User: An arginine on one of the target's strands reaches out to the backbone of my minibinder's loop. The target is a sporulation repeat-containing protein from the Pseudomonas syringae group.

Target: MDANGLSISWSVQLASMSNRANADNLQKTLRTQGYNAYIRTADGVNRVFVGPLIERAEADRLRDQLDKQQKLKGIVVRFQPERG

Starting binder: SDTKDNRKLLKKLIRIFRKELKKAKKSGKPMSKSILKSFASKLLKLIKRTGINDDIPVPSASDYAEDTAEELKDFSKNIQDVLDELEEELEKLQ

Backbone model:
């Protein structure tokens, strides 16, 4: 649980793209491959993620799978829910 | 050229980051969030300006909201992974 009472979960960040269309294309490709891909945009950067996953170890395995099968090197980050 | 200048800047950032990592290990405290945020911001600007590899995943400081030692170590590790990938890209460019 984080400080707000939300479950801690993890995503794999695969990209930090300045071009939104490229991020959209990567998301579509990942979704076609069966991955739960999403985009977060801030400060002119479109970050592409796959997740969230409940266990850090699941996210570590997913990162390794993406590297081996899709040649996409990612980093495991804590999932940040959008907050208003 | 901009390419040579960007290679110099990237090599300098890598050297500075590794120096700061040594200091943090020696002190027993992780690198501060403000320092890590500064490195991440500089890396994003460098990648955007150069076009070397626009898809390298640079972590956001917002993903490390708690400022715990564990989160700061994760942030530092993820920046190290970015720098390792950028070094590989530099070798391709010669």
């Amino acid at each position: 649980m984080d400080a707000n009472g939300l479950s801690i979960s993890w995503s794999v960040q695969l990209a930090s793209m300045s071009n939104r269309a490229n991020a959209d294309n990567l998301q579509k490709t990942l979704r076609t491959q069966g991955y739960n891909a999403y985009i977060r945009t801030a400060d002119g950067v479109n970050r592409v993620f796959v997740g969230p996953l409940i266990e850090r170890a699941e996210a570590d395995r997913l990162r390794d799978q993406l590297d081996k099968q899709q040649k996409l090197k990612g980093i495991v980050v804590r999932f940040q829910p959008e907050r208003g | 050229s901009d390419t040579k200048d960007n290679r110099k800047l990237l090599k300098k950032l890598i050297r500075i980051f590794r120096k700061e990592l040594k200091k943090a290990k020696k002190s027993g405290k992780p690198m501060s969030k403000s320092i890590l945020k500064s490195f991440a911001s500089k890396l994003l600007k460098l990648i955007k300006r150069t076009g070397i590899n626009d898809d390298i995943p640079v972590p956001s400081a917002s993903d490390y909201a708690e400022d715990t030692a564990e989160e700061l170590k994760d942030f530092s590790k993820n920046i190290q992974d970015v720098l390792d990938e950028l070094e590989e890209e530099l070798e391709k460019l010669q």

How do the two fit together?

Model: That is the target's Arg47, which, like its Gln13 and Ser16, hydrogen-bonds to the backbone of binder Val58. Beside the loop, binder helix 3 forms salt bridges with target Arg56, Lys73 and Arg78. All structures and effects here come from computational prediction, not measurement. Each design is compared with the parent, the best binder so far.

User: What happens with lysine 48 to phenylalanine in helix 2, plus aspartate 81 to lysine in helix 3?

Model: The design ranks far lower. In the parent, Lys48 has no steady target contact and Asp81 only grazes target Ile75. The new binder has no reliable pose, so contacts cannot explain the drop.

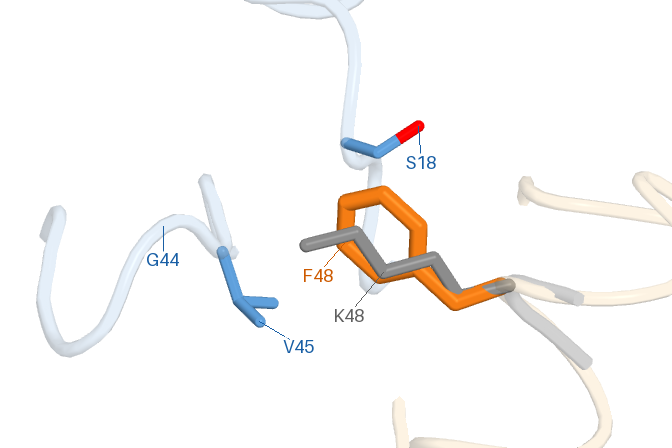
Lysine 48 to phenylalanine, laid onto the parent's pose near target Ser18, Gly44 and Val45, with the old side chain gray, the new one orange and target residues blue. Throughout, dashed lines are the polar contacts of just the one model drawn; the description keeps to bonds found in a majority of the models.

User: And lysine 48 to phenylalanine alone?

Model: Predicted binding is greatly reduced. The ring packs against target Ala15, Ser16, Met17, Ala23, Leu26 and Val48, but the binder sits in a different pose. An exposed aromatic group may favor a competing, poorer arrangement.

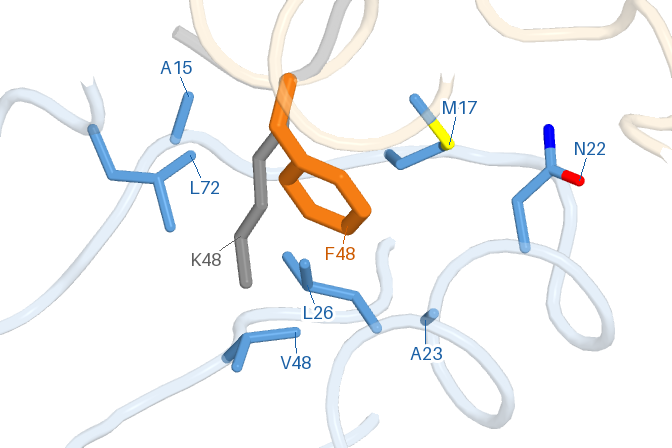
Lysine 48 to phenylalanine, with the parent laid onto the new pose, near target Ala15, Met17, Ala23 and Leu26.

User: What about glutamate 66 to glycine, glutamate 71 to arginine and asparagine 78 to aspartate?

Model: The modelled interface deteriorates sharply, and no dependable pose remains. Binder Glu71 pairs with target Arg78 in the parent, so reversing its charge could cause repulsion. Binder Asn78 also packs on target Ile75 and hydrogen-bonds to the backbone of Val76, while loop residue Glu66 makes only light contact. No single replacement can be blamed.

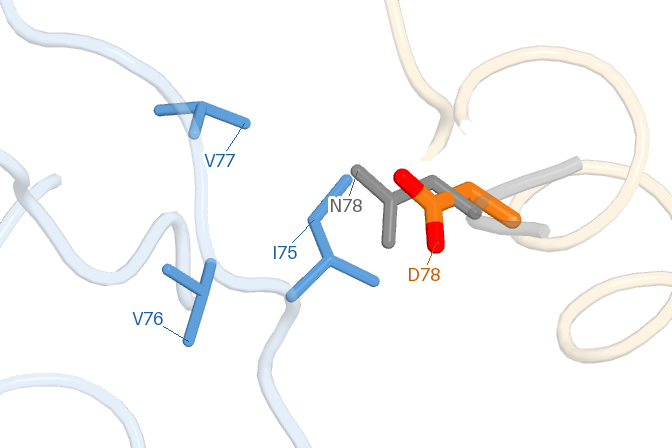
Asparagine 78 to aspartate, near target Ile75, Val76 and Val77.

User: Suppose glutamate 71 to arginine comes with glutamate 66 to histidine and glutamate 88 to phenylalanine.

Model: Computed binding goes down steeply, with the pose uncertain. These replacements remove the acids that pair with target Arg78 and Lys73, which plausibly weakens attraction to this basic surface.

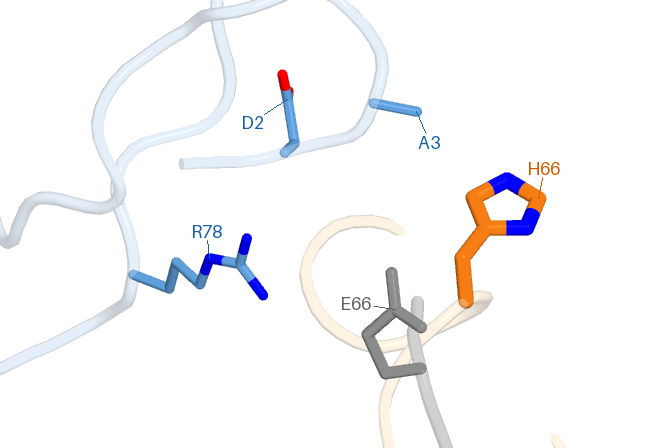
Glutamate 66 to histidine, near target Asp2, Ala3 and Arg78.

User: In the loop, how do proline 59 to alanine and serine 60 to arginine fare?

Model: This design ranks lower. Pro59 packs on target Ile75, which the smaller alanine only brushes, and Arg60 brings positive charge close to target Arg47. Binder Ile56 also loses its backbone hydrogen bond to target Ser16. New contacts elsewhere apparently do not compensate.

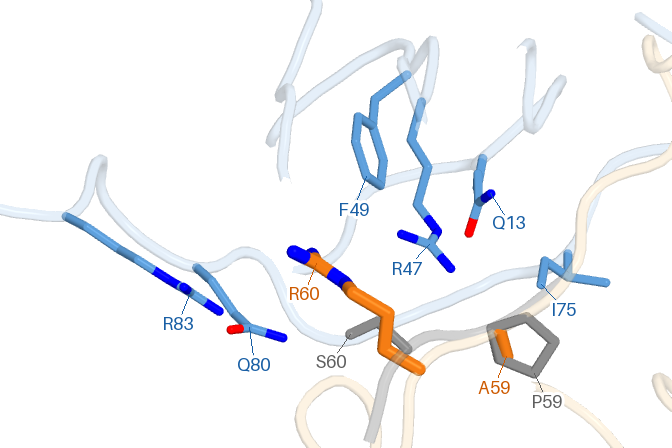
Proline 59 to alanine and serine 60 to arginine, near target Gln13, Arg47, Phe49 and Ile75.

User: What do aspartate 74 to glutamine and asparagine 78 to glutamine do in helix 3?

Model: The pair is predicted to be very damaging, leaving no trustworthy pose. Neutral glutamine cannot keep Asp74's salt bridge to target Arg56. At binder position 78, the longer side chain may misplace the amide that bonds to the backbone of target Val76.

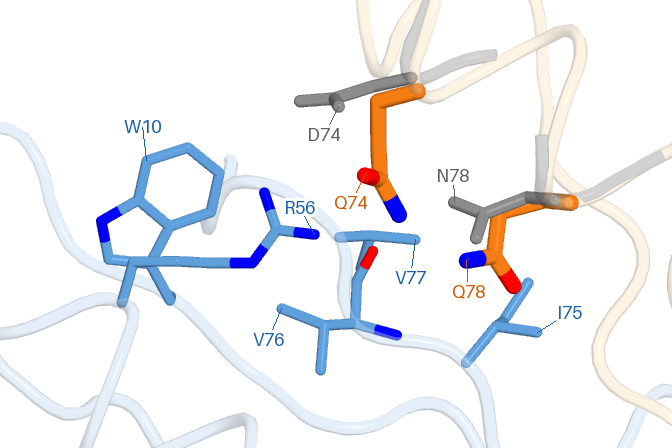
Aspartate 74 to glutamine and asparagine 78 to glutamine, laid onto the parent's pose near target Arg56, Ile75 and Val76.

User: And alanine 65 to proline, in the loop?

Model: Predicted binding is essentially unchanged. Ala65 has no steady contact, and proline only skims target Gln80. Binder Glu66 gains a salt bridge to target Arg78 without a clear benefit, so the starting binder remains the parent.

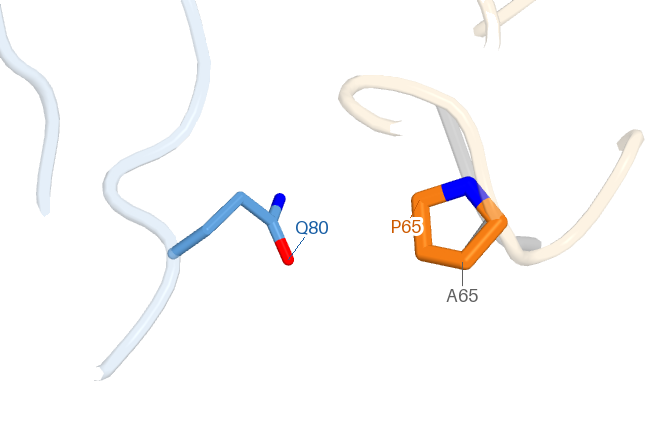
Alanine 65 to proline, near target Gln80.

User: How about serine 60 to aspartate?

Model: The modelled interface improves. Serine hardly reaches target Arg47, whereas aspartate packs against it and forms a salt bridge. Binder Asp54 also gains a backbone hydrogen bond with target Ser16 and packing on Met17, and binder Glu85 pairs with target Lys73. Charge complementarity probably helps seat the loop. This design becomes the parent.

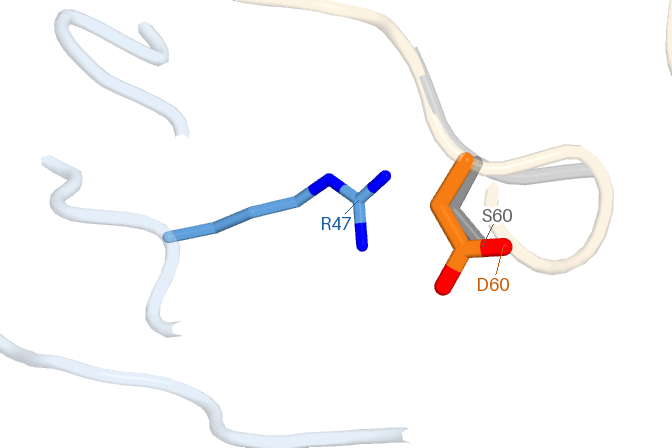
Serine 60 to aspartate, beside target Arg47.

User: What does aspartate 63 to serine do, further along the loop?

Model: Computed binding goes down. Asp63 packs on target Val77, while serine makes only glancing contact there, and binder Glu85 loses its salt bridge to target Lys73. Serine is probably too small, and lacks a charge suited to the nearby arginines.

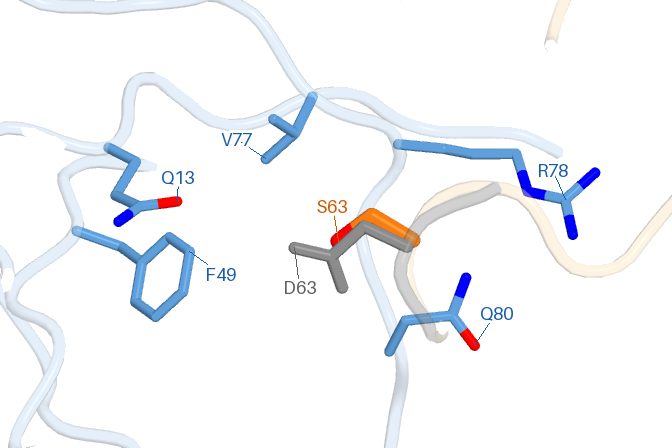
Aspartate 63 to serine, near target Val77, Arg78 and Gln80.

User: And lysine 48 to phenylalanine together with aspartate 63 to serine?

Model: That design ranks far lower. It has no reliable pose to interpret, though each replacement has already been unfavorable alone.

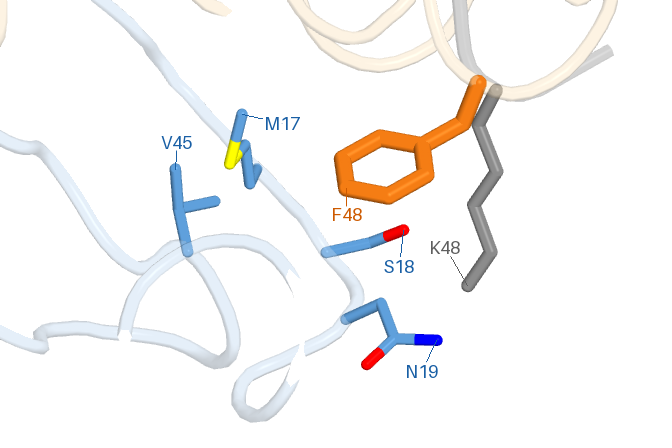
Lysine 48 to phenylalanine, laid onto the parent's pose near target Met17, Ser18 and Val45.

User: What about isoleucine 56 to valine, aspartate 60 to serine and glutamine 80 to glycine?

Model: Predicted binding is much reduced. Val56 makes backbone hydrogen bonds with target Ser16, but binder Asp54 loses its bonds to the backbone at target Ser16 and Ser18. Ser60 gives up the salt bridge to target Arg47. Binder position 80 has no steady contact either way, although glycine could destabilize helix 3.

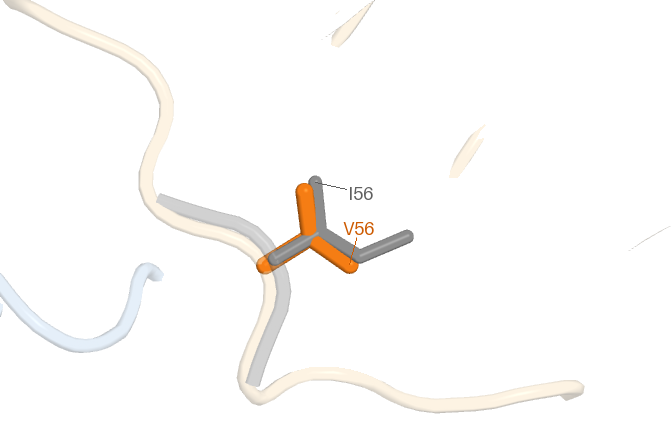
Isoleucine 56 to valine, with no target residue near enough to be drawn.

User: Take aspartate 55 to isoleucine, serine 62 to glutamate and alanine 65 to proline, all in the loop.

Model: The combination is predicted to be advantageous and becomes the parent. Ile55 packs on target Met17 and Leu72, a nonpolar patch that aspartate only grazes. Pro65 rests on target Arg78, while position 62 still just brushes target Gln80. Binder Asp60 and Asp63 gain salt bridges to target Arg40, and binder Ile56 bonds backbone to backbone with target Ser16. The credit cannot be divided among the replacements.

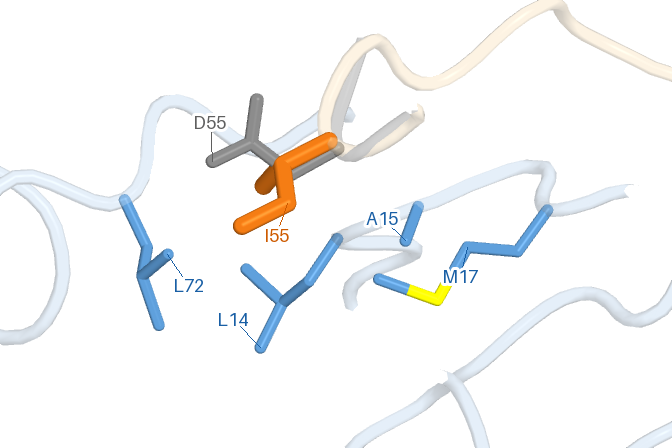
Aspartate 55 to isoleucine, near target Leu14, Ala15, Met17 and Leu72.

User: What follows from isoleucine 55 to lysine with glutamate 85 to methionine?

Model: Computed binding goes up, making this the new parent. Lys55 keeps the packing on target Met17 and Leu72, presumably through its hydrocarbon stem. In helix 3, Met85 packs on target Lys73, which Glu85 scarcely touches in the previous parent. Binder Asp54 also gains a hydrogen bond to target Asn22. Either replacement could be responsible.

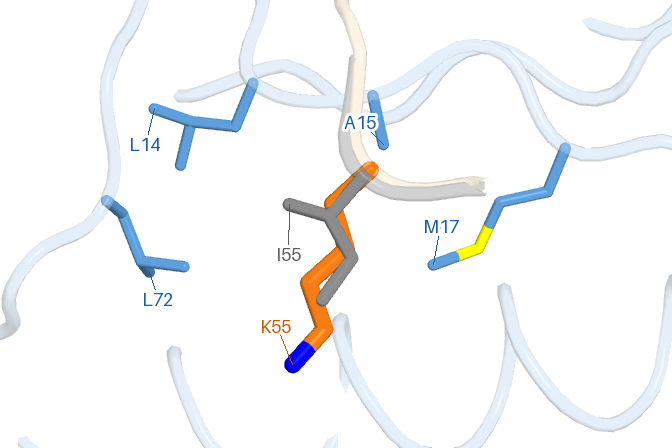
Isoleucine 55 to lysine, near target Leu14, Ala15, Met17 and Leu72.

User: And glutamate 62 to arginine?

Model: It is predicted to be tolerated, with no real gain, so the parent stays. Unlike the glutamate, Arg62 forms a salt bridge with target Asp43. However, it lies close to the like-charged target Arg47, and binder Asp60 loses its bridge to target Arg40. These effects may cancel.

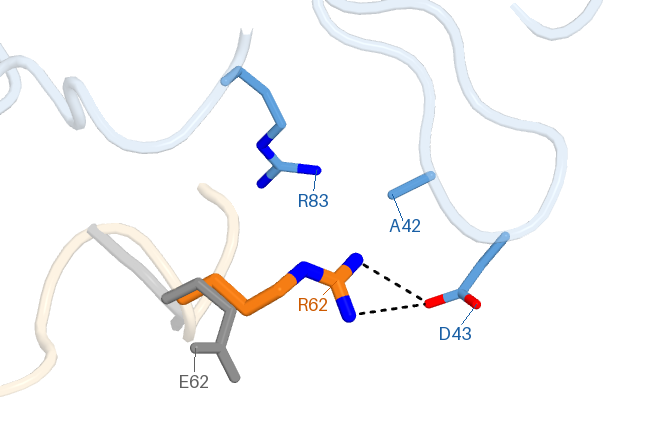
Glutamate 62 to arginine, near target Ala42, Asp43 and Arg83.

User: How do lysine 55 to glutamate, aspartate 60 to arginine and glutamate 71 to aspartate fare?

Model: The modelled interface deteriorates. Glu55 keeps contact with target Met17 but not Leu72. Arg60 trades salt bridges to target Arg40 and Arg47 for likely repulsion, and binder Asp63 also loses its bridge to Arg40. Asp71 still pairs with target Arg78, so the loop replacements are the likelier causes.

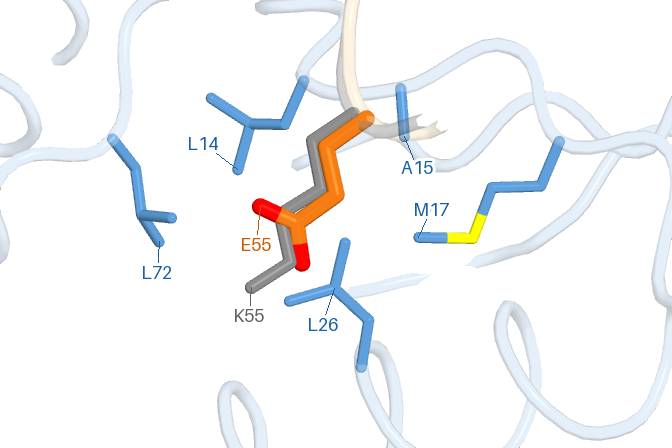
Lysine 55 to glutamate, near target Leu14, Ala15, Met17 and Leu72.

User: On this parent, what about lysine 48 to phenylalanine with aspartate 63 to serine?

Model: The design ranks lower. Phe48 packs on target Ser16, Met17, Ser18 and Val45, but binder Lys55 comes away from Met17. Ser63 gives up both the packing on target Val77 and the salt bridge to target Arg40, which binder Asp60 loses too.

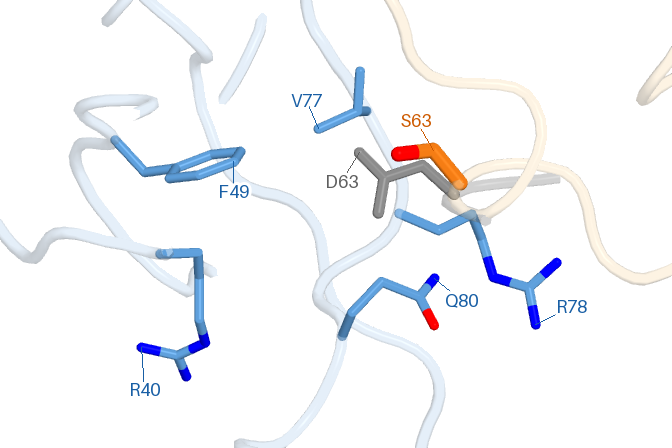
Aspartate 63 to serine, near target Arg40, Phe49 and Val77.

User: And leucine 44 to glutamate, proline 57 to valine and aspartate 60 to serine?

Model: Computed binding goes down drastically, and no credible pose emerges. In the parent, Leu44 of helix 2 packs on target Val45, and Pro57 nestles among target Gln13, Leu14, Gly74 and Ile75. A charge at the first contact or an altered loop shape at the second could be costly, and Asp60's salt bridges go as well.

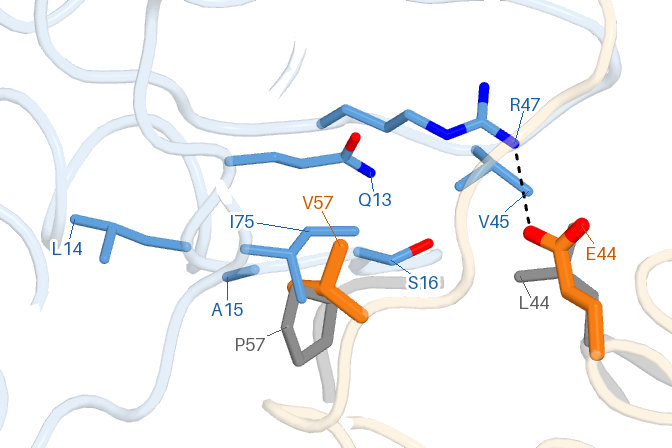
Proline 57 to valine and leucine 44 to glutamate, near target Gln13, Leu14, Val45 and Ile75.

User: What does lysine 48 to phenylalanine do by itself on this parent?

Model: Predicted binding is reduced. Where lysine has no steady contact, the ring packs on target Ser16, Ser18 and Val45. Yet binder Asp54, Lys55 and Asp60 lose contacts with target Asn22, Met17 and Arg40, respectively, suggesting that its bulk disturbs the loop.

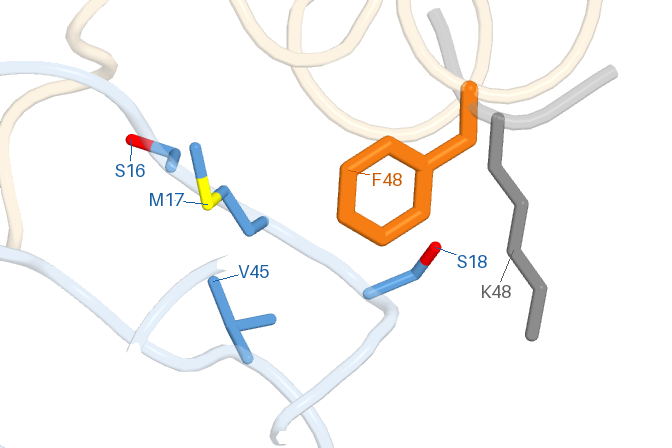
Lysine 48 to phenylalanine, near target Ser16, Met17, Ser18 and Val45.

User: And aspartate 60 to serine alone?

Model: The design ranks about level with the parent, which is kept. Ser60 still packs on target Arg47, but the salt bridges from this position disappear, as does binder Asp63's bridge to target Arg40. The aspartate that helps the starting binder seems dispensable here, perhaps because other contacts now hold the loop.

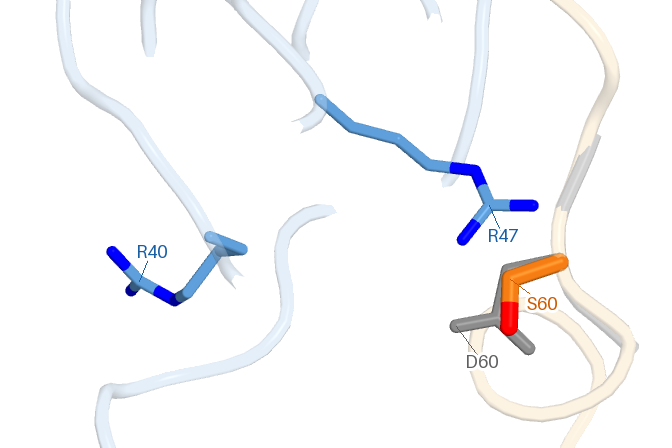
Aspartate 60 to serine, near target Arg40 and Arg47.

User: Which design is best overall?

Model: The current parent, which ranks far higher than the start. It carries aspartate 55 to lysine, serine 60 to aspartate, serine 62 to glutamate, alanine 65 to proline and glutamate 85 to methionine.

Final binder: SDTKDNRKLLKKLIRIFRKELKKAKKSGKPMSKSILKSFASKLLKLIKRTGINDKIPVPDAEDYPEDTAEELKDFSKNIQDVLDMLEEELEKLQ

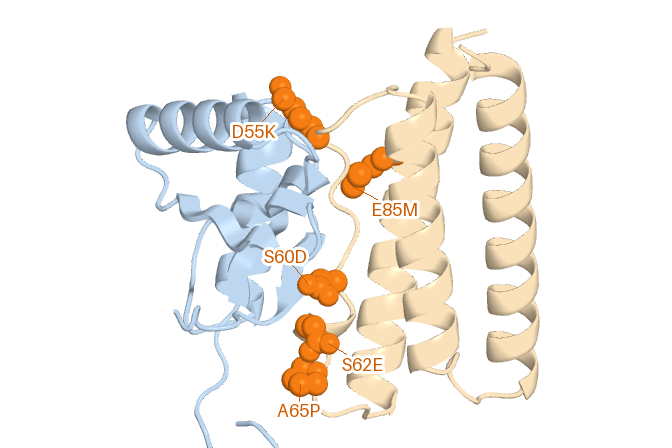
The whole final complex, with the target pale blue, the binder pale orange and side chains that differ from the start as orange spheres.

User: What does this target want from a binder?

Model: The predictions favor a loop whose backbone, at binder Ile56 and Val58, hydrogen-bonds to target Gln13, Ser16 and Arg47, with Pro57 and Pro59 packed on target Ile75. Binder Leu44 covers target Val45, and position 55 suits a side chain with enough hydrocarbon to reach target Met17 and Leu72.

They also favor acids facing the target's arginines: binder Asp63 toward Arg40, Glu71 toward Arg78 and Asp74 toward Arg56. Binder Asp60 helps in one setting and is optional in another, and position 62 accepts either charge. In helix 3, Asn78 bonds to the target backbone and Met85 lies on target Lys73, though many of these positions only change in groups, so their individual importance is inferred.

The predictions argue against phenylalanine at binder position 48 and serine at 63. Less directly, they disfavor arginine at 60 or 71 and disturbing the two prolines, Asp74 or Asn78.